Interviewer: The target is a SnoaL-like domain protein from Gammaproteobacteria: MTDQIDTADHILELERMTSRLLATGDVDKMMEYMAEDVKLLNPGMELLVGNHHEKEGLEAARDTEGLDMSFQPTGAEISSSGDMAFAYGEISMKLPDGSQQTEKYVTIWRKKHGKWQVVLQARNANE

The starting nanobody, numbered sequentially along its chain, is: QVQLVESGGGLVQAGGSLRLSCTASGRTISYYDMAWFRQAPGKEREFLATVRAIDGSTYYMDSVKGRFTISRDKGKNTVYLQMDSLKPEDTAVYYCTATFEQYPGIEYWGQGTQVTVSS

Backbone model:
């Protein structure tokens, strides 16, 4: 594995891949990209630790009629050591009542044993 | 999908007690905030009590605090409302709800169970 594989563009590719997994509802595969002890900073609630929280939340959202969620990465930066990165972007949600909400987000990725996983995810409501 | 079914309602004399049950199917309640509401005839729906998924903490409206107790049994996938010292003004249809805090728009309601408190 070379430094060329671990660029900011690679992190954006991971973000776009997980965005497609969300769109198809493949939550189990998304969890492969989240650390077991991932930190989840969600709007209006306390810190959650553990990817099982995100699995349950994404499954509940997928199973909720009229709720559509998507995210689009905007950019990423990678550390000089090539083993930590962040990505950020926007989240769009259409709610069952027909209203829409948007959020912005950041994910922190860490490479461990040749594998990139999200170790922290924060969401912040736009209003 | 989550379905919630309330039971345990009925007719009781003032000062008496009832225990309402709300059994969920489809998903475990361990990840949902569970709450009880009621609606008396001609009145707006009123929030009563909640138990949070993340830490099990409870919150009660002043009108029922000290008289009503919310609890849950994860093994039976059921949430309870123990109602003591019942008053005629507690007469209403009681509803159980489940909400998921991490993402907006995830909310389920039961069909309701009637409680009638006679003087």
């Amino acid at each position: 594995m070379t430094d060329q594989i671990d660029t900011a563009d690679h992190i954006l590719e991971l973000e776009r891949m997980t965005s497609r997994l969300l769109a198809t509802g493949d939550v189990d595969k998304m969890m492969e990209y989240m650390a077991e002890d991932v930190k989840l900073l969600n709007p209006g609630m306390e810190l959650l630790v553990g990817n099982h929280h995100e699995k349950e939340g994404l499954e509940a959202a997928r199973d909720t009629e009229g709720l559509d969620m998507s995210f689009q990465p905007t950019g990423a930066e990678i550390s000089s050591s090539g083993d930590m990165a962040f990505a950020y972007g926007e989240i769009s949600m259409k709610l069952p009542d027909g209203s829409q909400q948007t959020e912005k987000y950041v994910t922190i990725w860490r490479k461990k044993h040749g594998k990139w996983q999200v170790v922290l995810q924060a969401r912040n409501a736009n209003e | 999908q989550v379905q919630l079914v309330e039971s345990g309602g009925g007719l009781v004399q003032a000062g008496g007690s009832l225990r309402l049950s709300c059994t969920a199917s489809g998903r475990t309640i361990s990840y949902y905030d569970m709450a009880w509401f009621r609606q008396a005839p001609g009145k707006e729906r009123e929030f009563l009590a909640t138990v949070r998924a993340i830490d099990g903490s409870t919150y009660y409206m002043d009108s029922v605090k000290g008289r009503f107790t919310i609890s849950r049994d994860k093994g039976k996938n059921t949430v309870y409302l123990q109602m003591d010292s019942l008053k005629p003004e507690d007469t209403a249809v009681y509803y159980c709800t489940a909400t998921f805090e991490q993402y907006p728009g995830i909310e389920y309601w039961g069909q309701g169970t009637q409680v009638t408190v006679s003087s």

Designer: All the structures and binding outcomes here are computed predictions rather than measurements.

Interviewer: Would you expect lysine in place of the binder's Tyr31, tryptophan in place of Tyr32 and proline in place of Gly105 to destabilise the complex?

Designer: Yes, it is likely much less stable, and no reliable binding arrangement emerges. In CDR1, Tyr31 originally rests against target Glu56, while Tyr32, like Gly105 in CDR3, only grazes the target. No single mutation can be blamed.

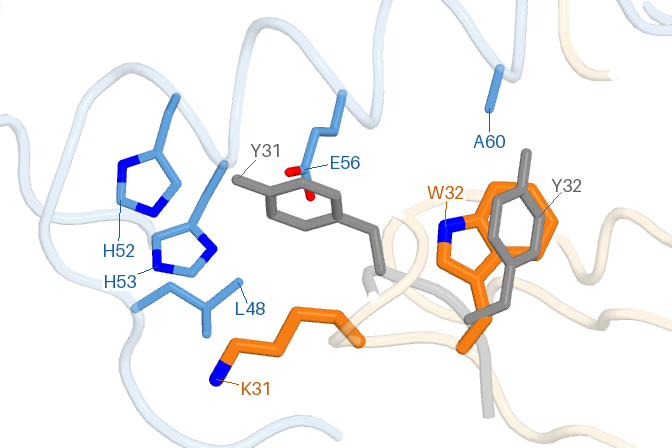
Lysine at 31 and tryptophan at 32 near target His53, Glu56 and Ala60, with old side chains gray, new ones orange and target residues blue. Each close-up shows one of several predicted models, with close polar atoms joined by dashes; the description keeps to bonds found in a majority of the models.

Interviewer: What happens to binding with isoleucine in place of Phe100 in CDR3?

Designer: It probably deteriorates sharply. Phenylalanine lies against target Glu56 and Gly57, whereas this candidate finds no convincing fit. A flat ring may suit the helix surface at a glycine better than a branched chain does.

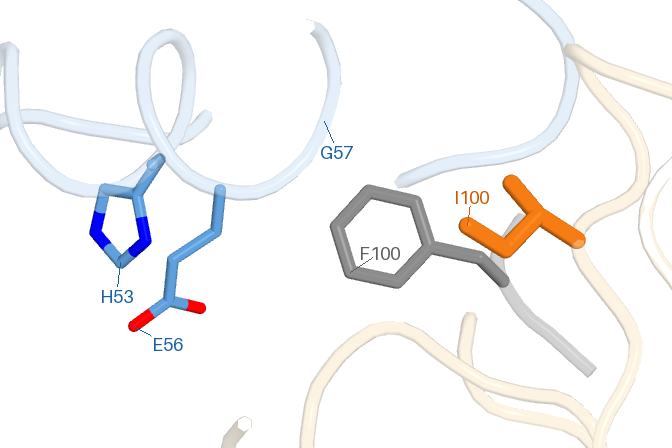
Isoleucine in place of Phe100, near target His53, Glu56 and Gly57.

Interviewer: Is the candidate with valine in place of Glu101 predicted to be the better binder?

Designer: Yes, predicted better, so it becomes the incumbent, the design we build on. Both CDR3 side chains touch target Met45, but valine plausibly makes a better neighbour for that nonpolar residue. The gain comes despite binder Arg27 losing its salt bridge to target Glu59.

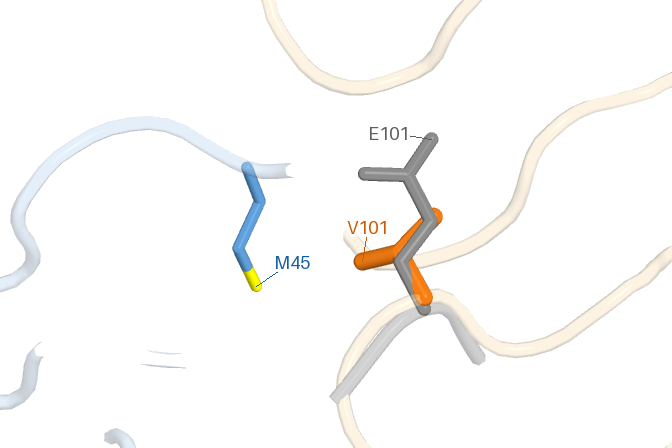
Valine in place of Glu101, beside target Met45.

Interviewer: Would glutamine in place of Tyr31, phenylalanine in place of Tyr103 and serine in place of Ile106 destabilise the complex?

Designer: Yes, likely severely, leaving the binder's placement uncertain. In the incumbent, Tyr31 hydrogen-bonds to target His53, Tyr103 to target Glu54, and Ile106 covers target Ala60, Ala61, Thr64 and Leu67. Removing either tyrosine's hydroxyl or that hydrophobic cover could be responsible.

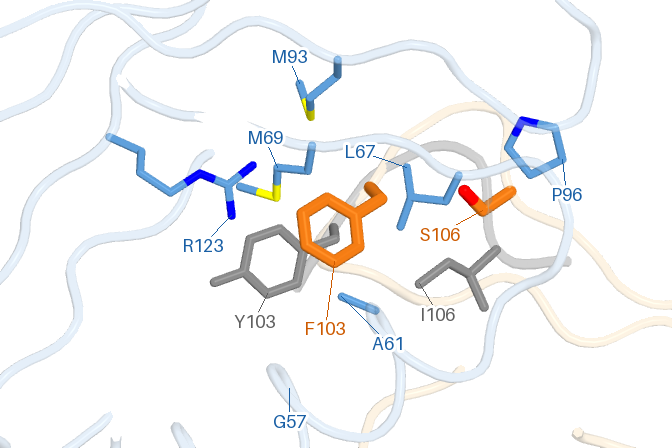
Phenylalanine at 103 and serine at 106, near target Gly57, Ala61, Leu67 and Met69.

Interviewer: What happens with serine in place of Arg27, proline in place of Ile54 and phenylalanine in place of Tyr108?

Designer: Binding probably deteriorates. CDR1 loses Arg27's salt bridges to target Glu56 and Asp63. In CDR2, proline keeps isoleucine's contact with target Glu46 but not Met45, while position 108 gives up only a faint touch on target Thr64. The salt bridges may matter, but their effect isn't isolated.

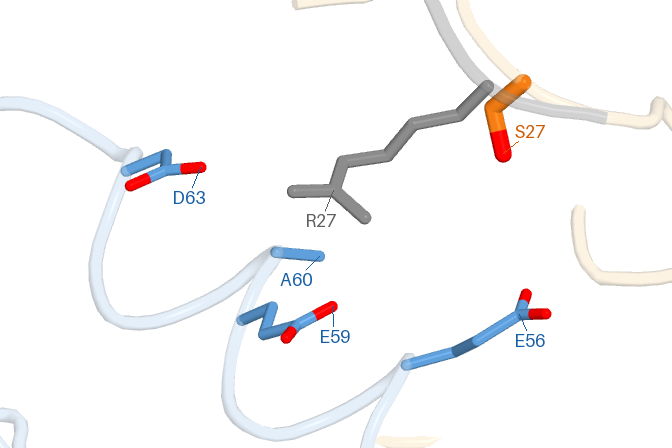
Serine in place of Arg27, near target Glu56, Glu59 and Asp63.

Interviewer: Is serine in place of Pro104 predicted to give a better binder?

Designer: No, predicted far worse, with no dependable docking. Proline sits against the target's Met93 and Gln101. It may both supply nonpolar surface and hold CDR3 in shape, jobs that suit flexible, polar serine poorly.

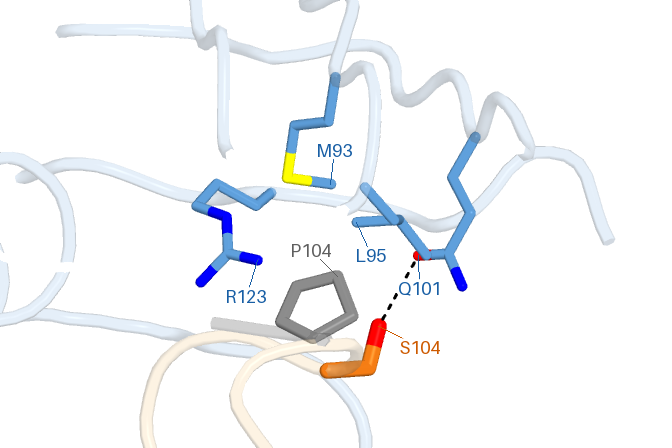
Serine in place of Pro104, near target Met93, Leu95 and Gln101.

Interviewer: Would you expect tyrosine in place of Phe100 to destabilise the complex?

Designer: No, stability likely stays about the same, and the incumbent stands. The ring still meets target Gly57 and Ala60. An added hydrogen bond to Gly57's backbone brings no clear benefit, perhaps because it merely replaces bonds to water.

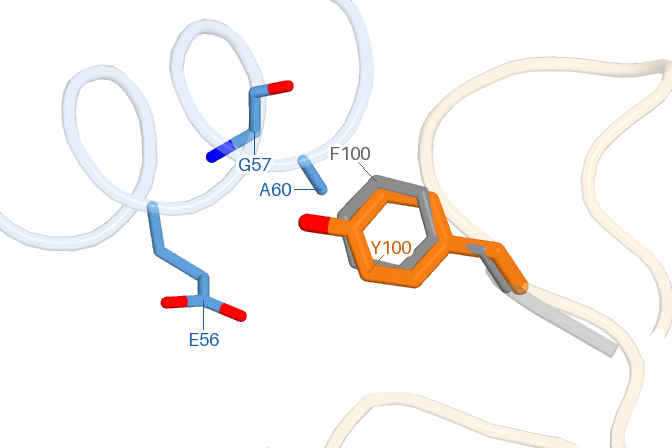
Tyrosine in place of Phe100, near target Gly57 and Ala60.

Interviewer: What happens when the binder carries phenylalanine in place of Ile54?

Designer: Binding probably improves greatly, making this the incumbent. The ring keeps the contacts with target Met45 and Glu46 and also reaches Leu48, apparently covering that loop's hydrophobic side chains more fully. Nearby, binder Arg52 gains a hydrogen bond to the backbone of target Gly44.

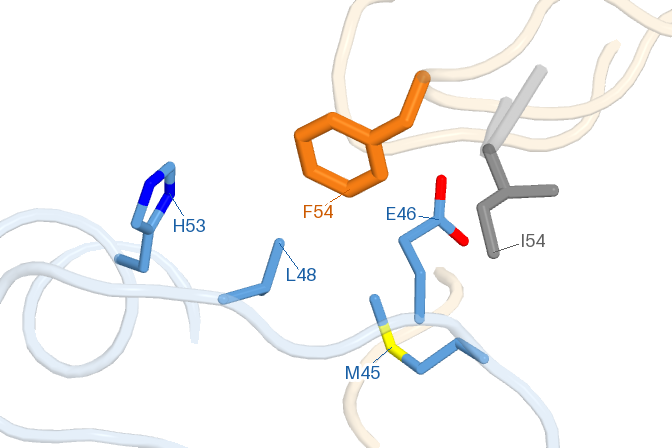
Phenylalanine in place of Ile54, near target Met45, Glu46 and Leu48.

Interviewer: Is the candidate with serine in place of Asp55 predicted to bind better?

Designer: No, predicted comparable, so aspartate stays. Serine swaps a like-charge encounter with target Glu46 for hydrogen bonding, but binder Phe54 loses its contact with that glutamate. The effects may cancel.

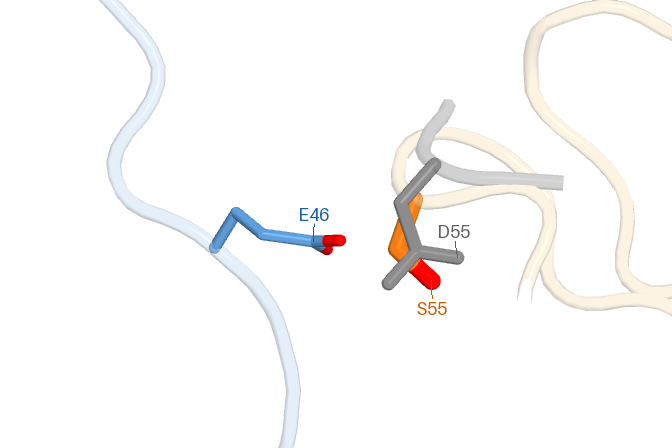
Serine in place of Asp55, beside target Glu46.

Interviewer: Would aspartate in place of both Ser30 and Gly56, with histidine in place of Phe100, destabilise the complex?

Designer: No, it is likely stabilised, and all three mutations enter the incumbent. Binder positions 30 and 56 make no lasting target contact before or after. Histidine touches only target Ala60, where phenylalanine also reaches Glu56 and Gly57. These contacts don't explain the gain.

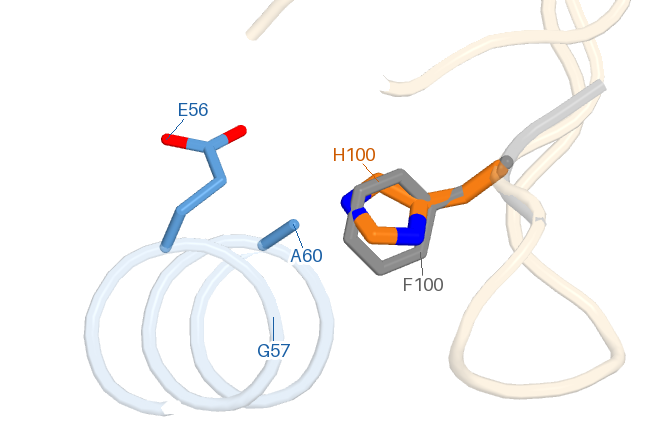
Histidine in place of Phe100, near target Glu56, Gly57 and Ala60.

Interviewer: What happens to binding with leucine in place of Tyr31?

Designer: It probably deteriorates badly. Tyrosine hydrogen-bonds to target His53 and leans on His53 and Glu56, whereas leucine meets target Leu48 instead. Binder Arg52 also loses its bond to target Gly44. Hydrophobic bulk alone seems a poor substitute for a ring with a hydroxyl.

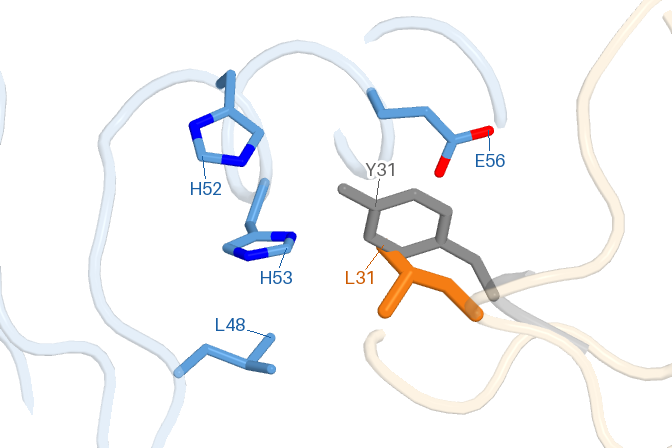
Leucine in place of Tyr31, near target Leu48, His53 and Glu56.

Interviewer: Is lysine in place of His100 predicted to make a better binder?

Designer: No, predicted much worse. Contact shifts from target Ala60 to Glu56, without a salt bridge. Meanwhile, binder Arg27, Tyr31 and Arg52 lose their bonds to target Glu56, His53 and Gly44, respectively. Although its charge complements this acidic helix, lysine seems to unsettle the wider interface.

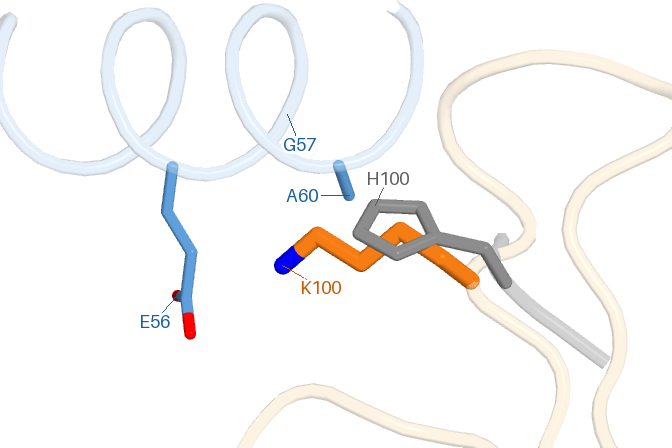
Lysine in place of His100, near target Glu56 and Ala60.

Interviewer: Would you expect threonine in place of Tyr31, glutamate in place of Val101 and alanine in place of Ile106 to destabilise the complex?

Designer: Yes, likely by a wide margin. Threonine hydrogen-bonds to target Glu56 but abandons His53, glutamate returns a charge beside target Met45, and alanine scarcely reaches the patch isoleucine covers. Any could contribute, and a new salt bridge from binder Arg52 to target Glu46 doesn't compensate.

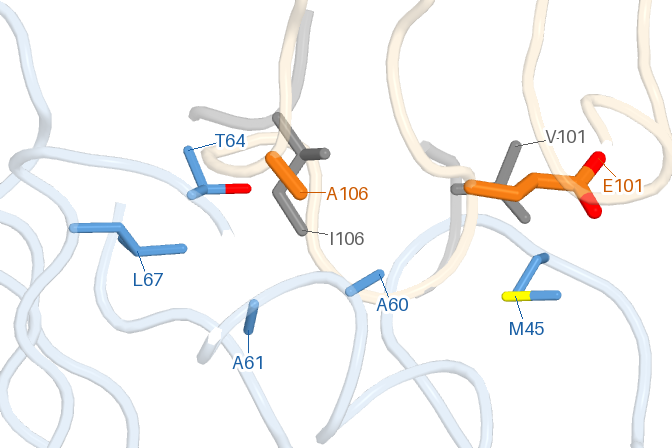
Alanine at 106 and glutamate at 101, with target Met45, Ala60, Ala61, Thr64 and Leu67.

Interviewer: What happens with serine in place of Tyr32?

Designer: Binding probably stays level, so the incumbent is unchanged. Tyrosine only brushes target Glu56 and Ala60, and serine makes no persistent contact, suggesting that this ring contributes little.

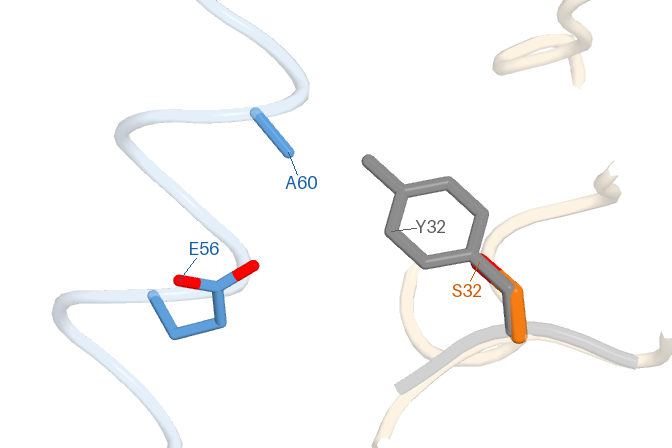
Serine in place of Tyr32, near target Glu56 and Ala60.

Interviewer: Is the candidate with valine in place of His100 predicted to bind better?

Designer: No, predicted far worse. Histidine rests on target Ala60, but with valine the binder cannot be placed with confidence. That echoes isoleucine, which also branches near the backbone and lacks a ring.

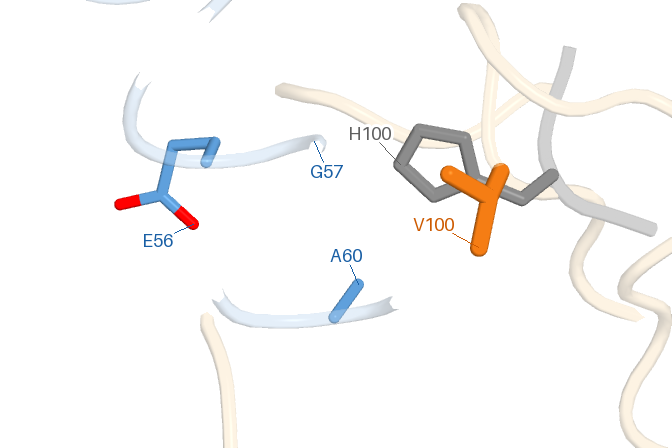
Valine in place of His100, near target Glu56, Gly57 and Ala60.

Interviewer: Which design comes out best overall?

Designer: The incumbent with Asp30, Phe54, Asp56, His100 and Val101, predicted to bind far better than the start through a confidently modelled interface: QVQLVESGGGLVQAGGSLRLSCTASGRTIDYYDMAWFRQAPGKEREFLATVRAFDDSTYYMDSVKGRFTISRDKGKNTVYLQMDSLKPEDTAVYYCTATHVQYPGIEYWGQGTQVTVSS

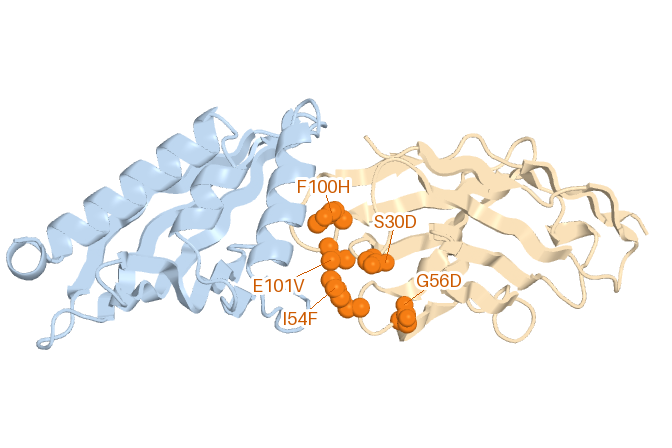
The final complex, with the target pale blue, the binder pale orange and side chains that differ from the start as orange spheres.

Interviewer: What does this target want from a binder?

Designer: The predictions favor nonpolar side chains against the target's Met45 loop, namely binder Phe54 and Val101. Along the neighbouring helix, they favor Tyr31 bonding to target His53 and a flat ring at binder position 100. Pro104 suits the target's strand surface around Met93.

Other positions look important from their contacts, though no mutation isolates them. Positively charged Arg27 pairs with target Glu56 and Asp63, aromatic Tyr103 bonds to target Glu54, hydrophobic Ile106 covers the patch around target Leu67, and polar Gln102 bonds to target His53 and Arg123.

Serine appears tolerated at binder positions 32 and 55. The predictions argue against leucine at 31, serine at 104, and isoleucine, valine or lysine at 100, and against assuming that an extra hydrogen bond means tighter binding.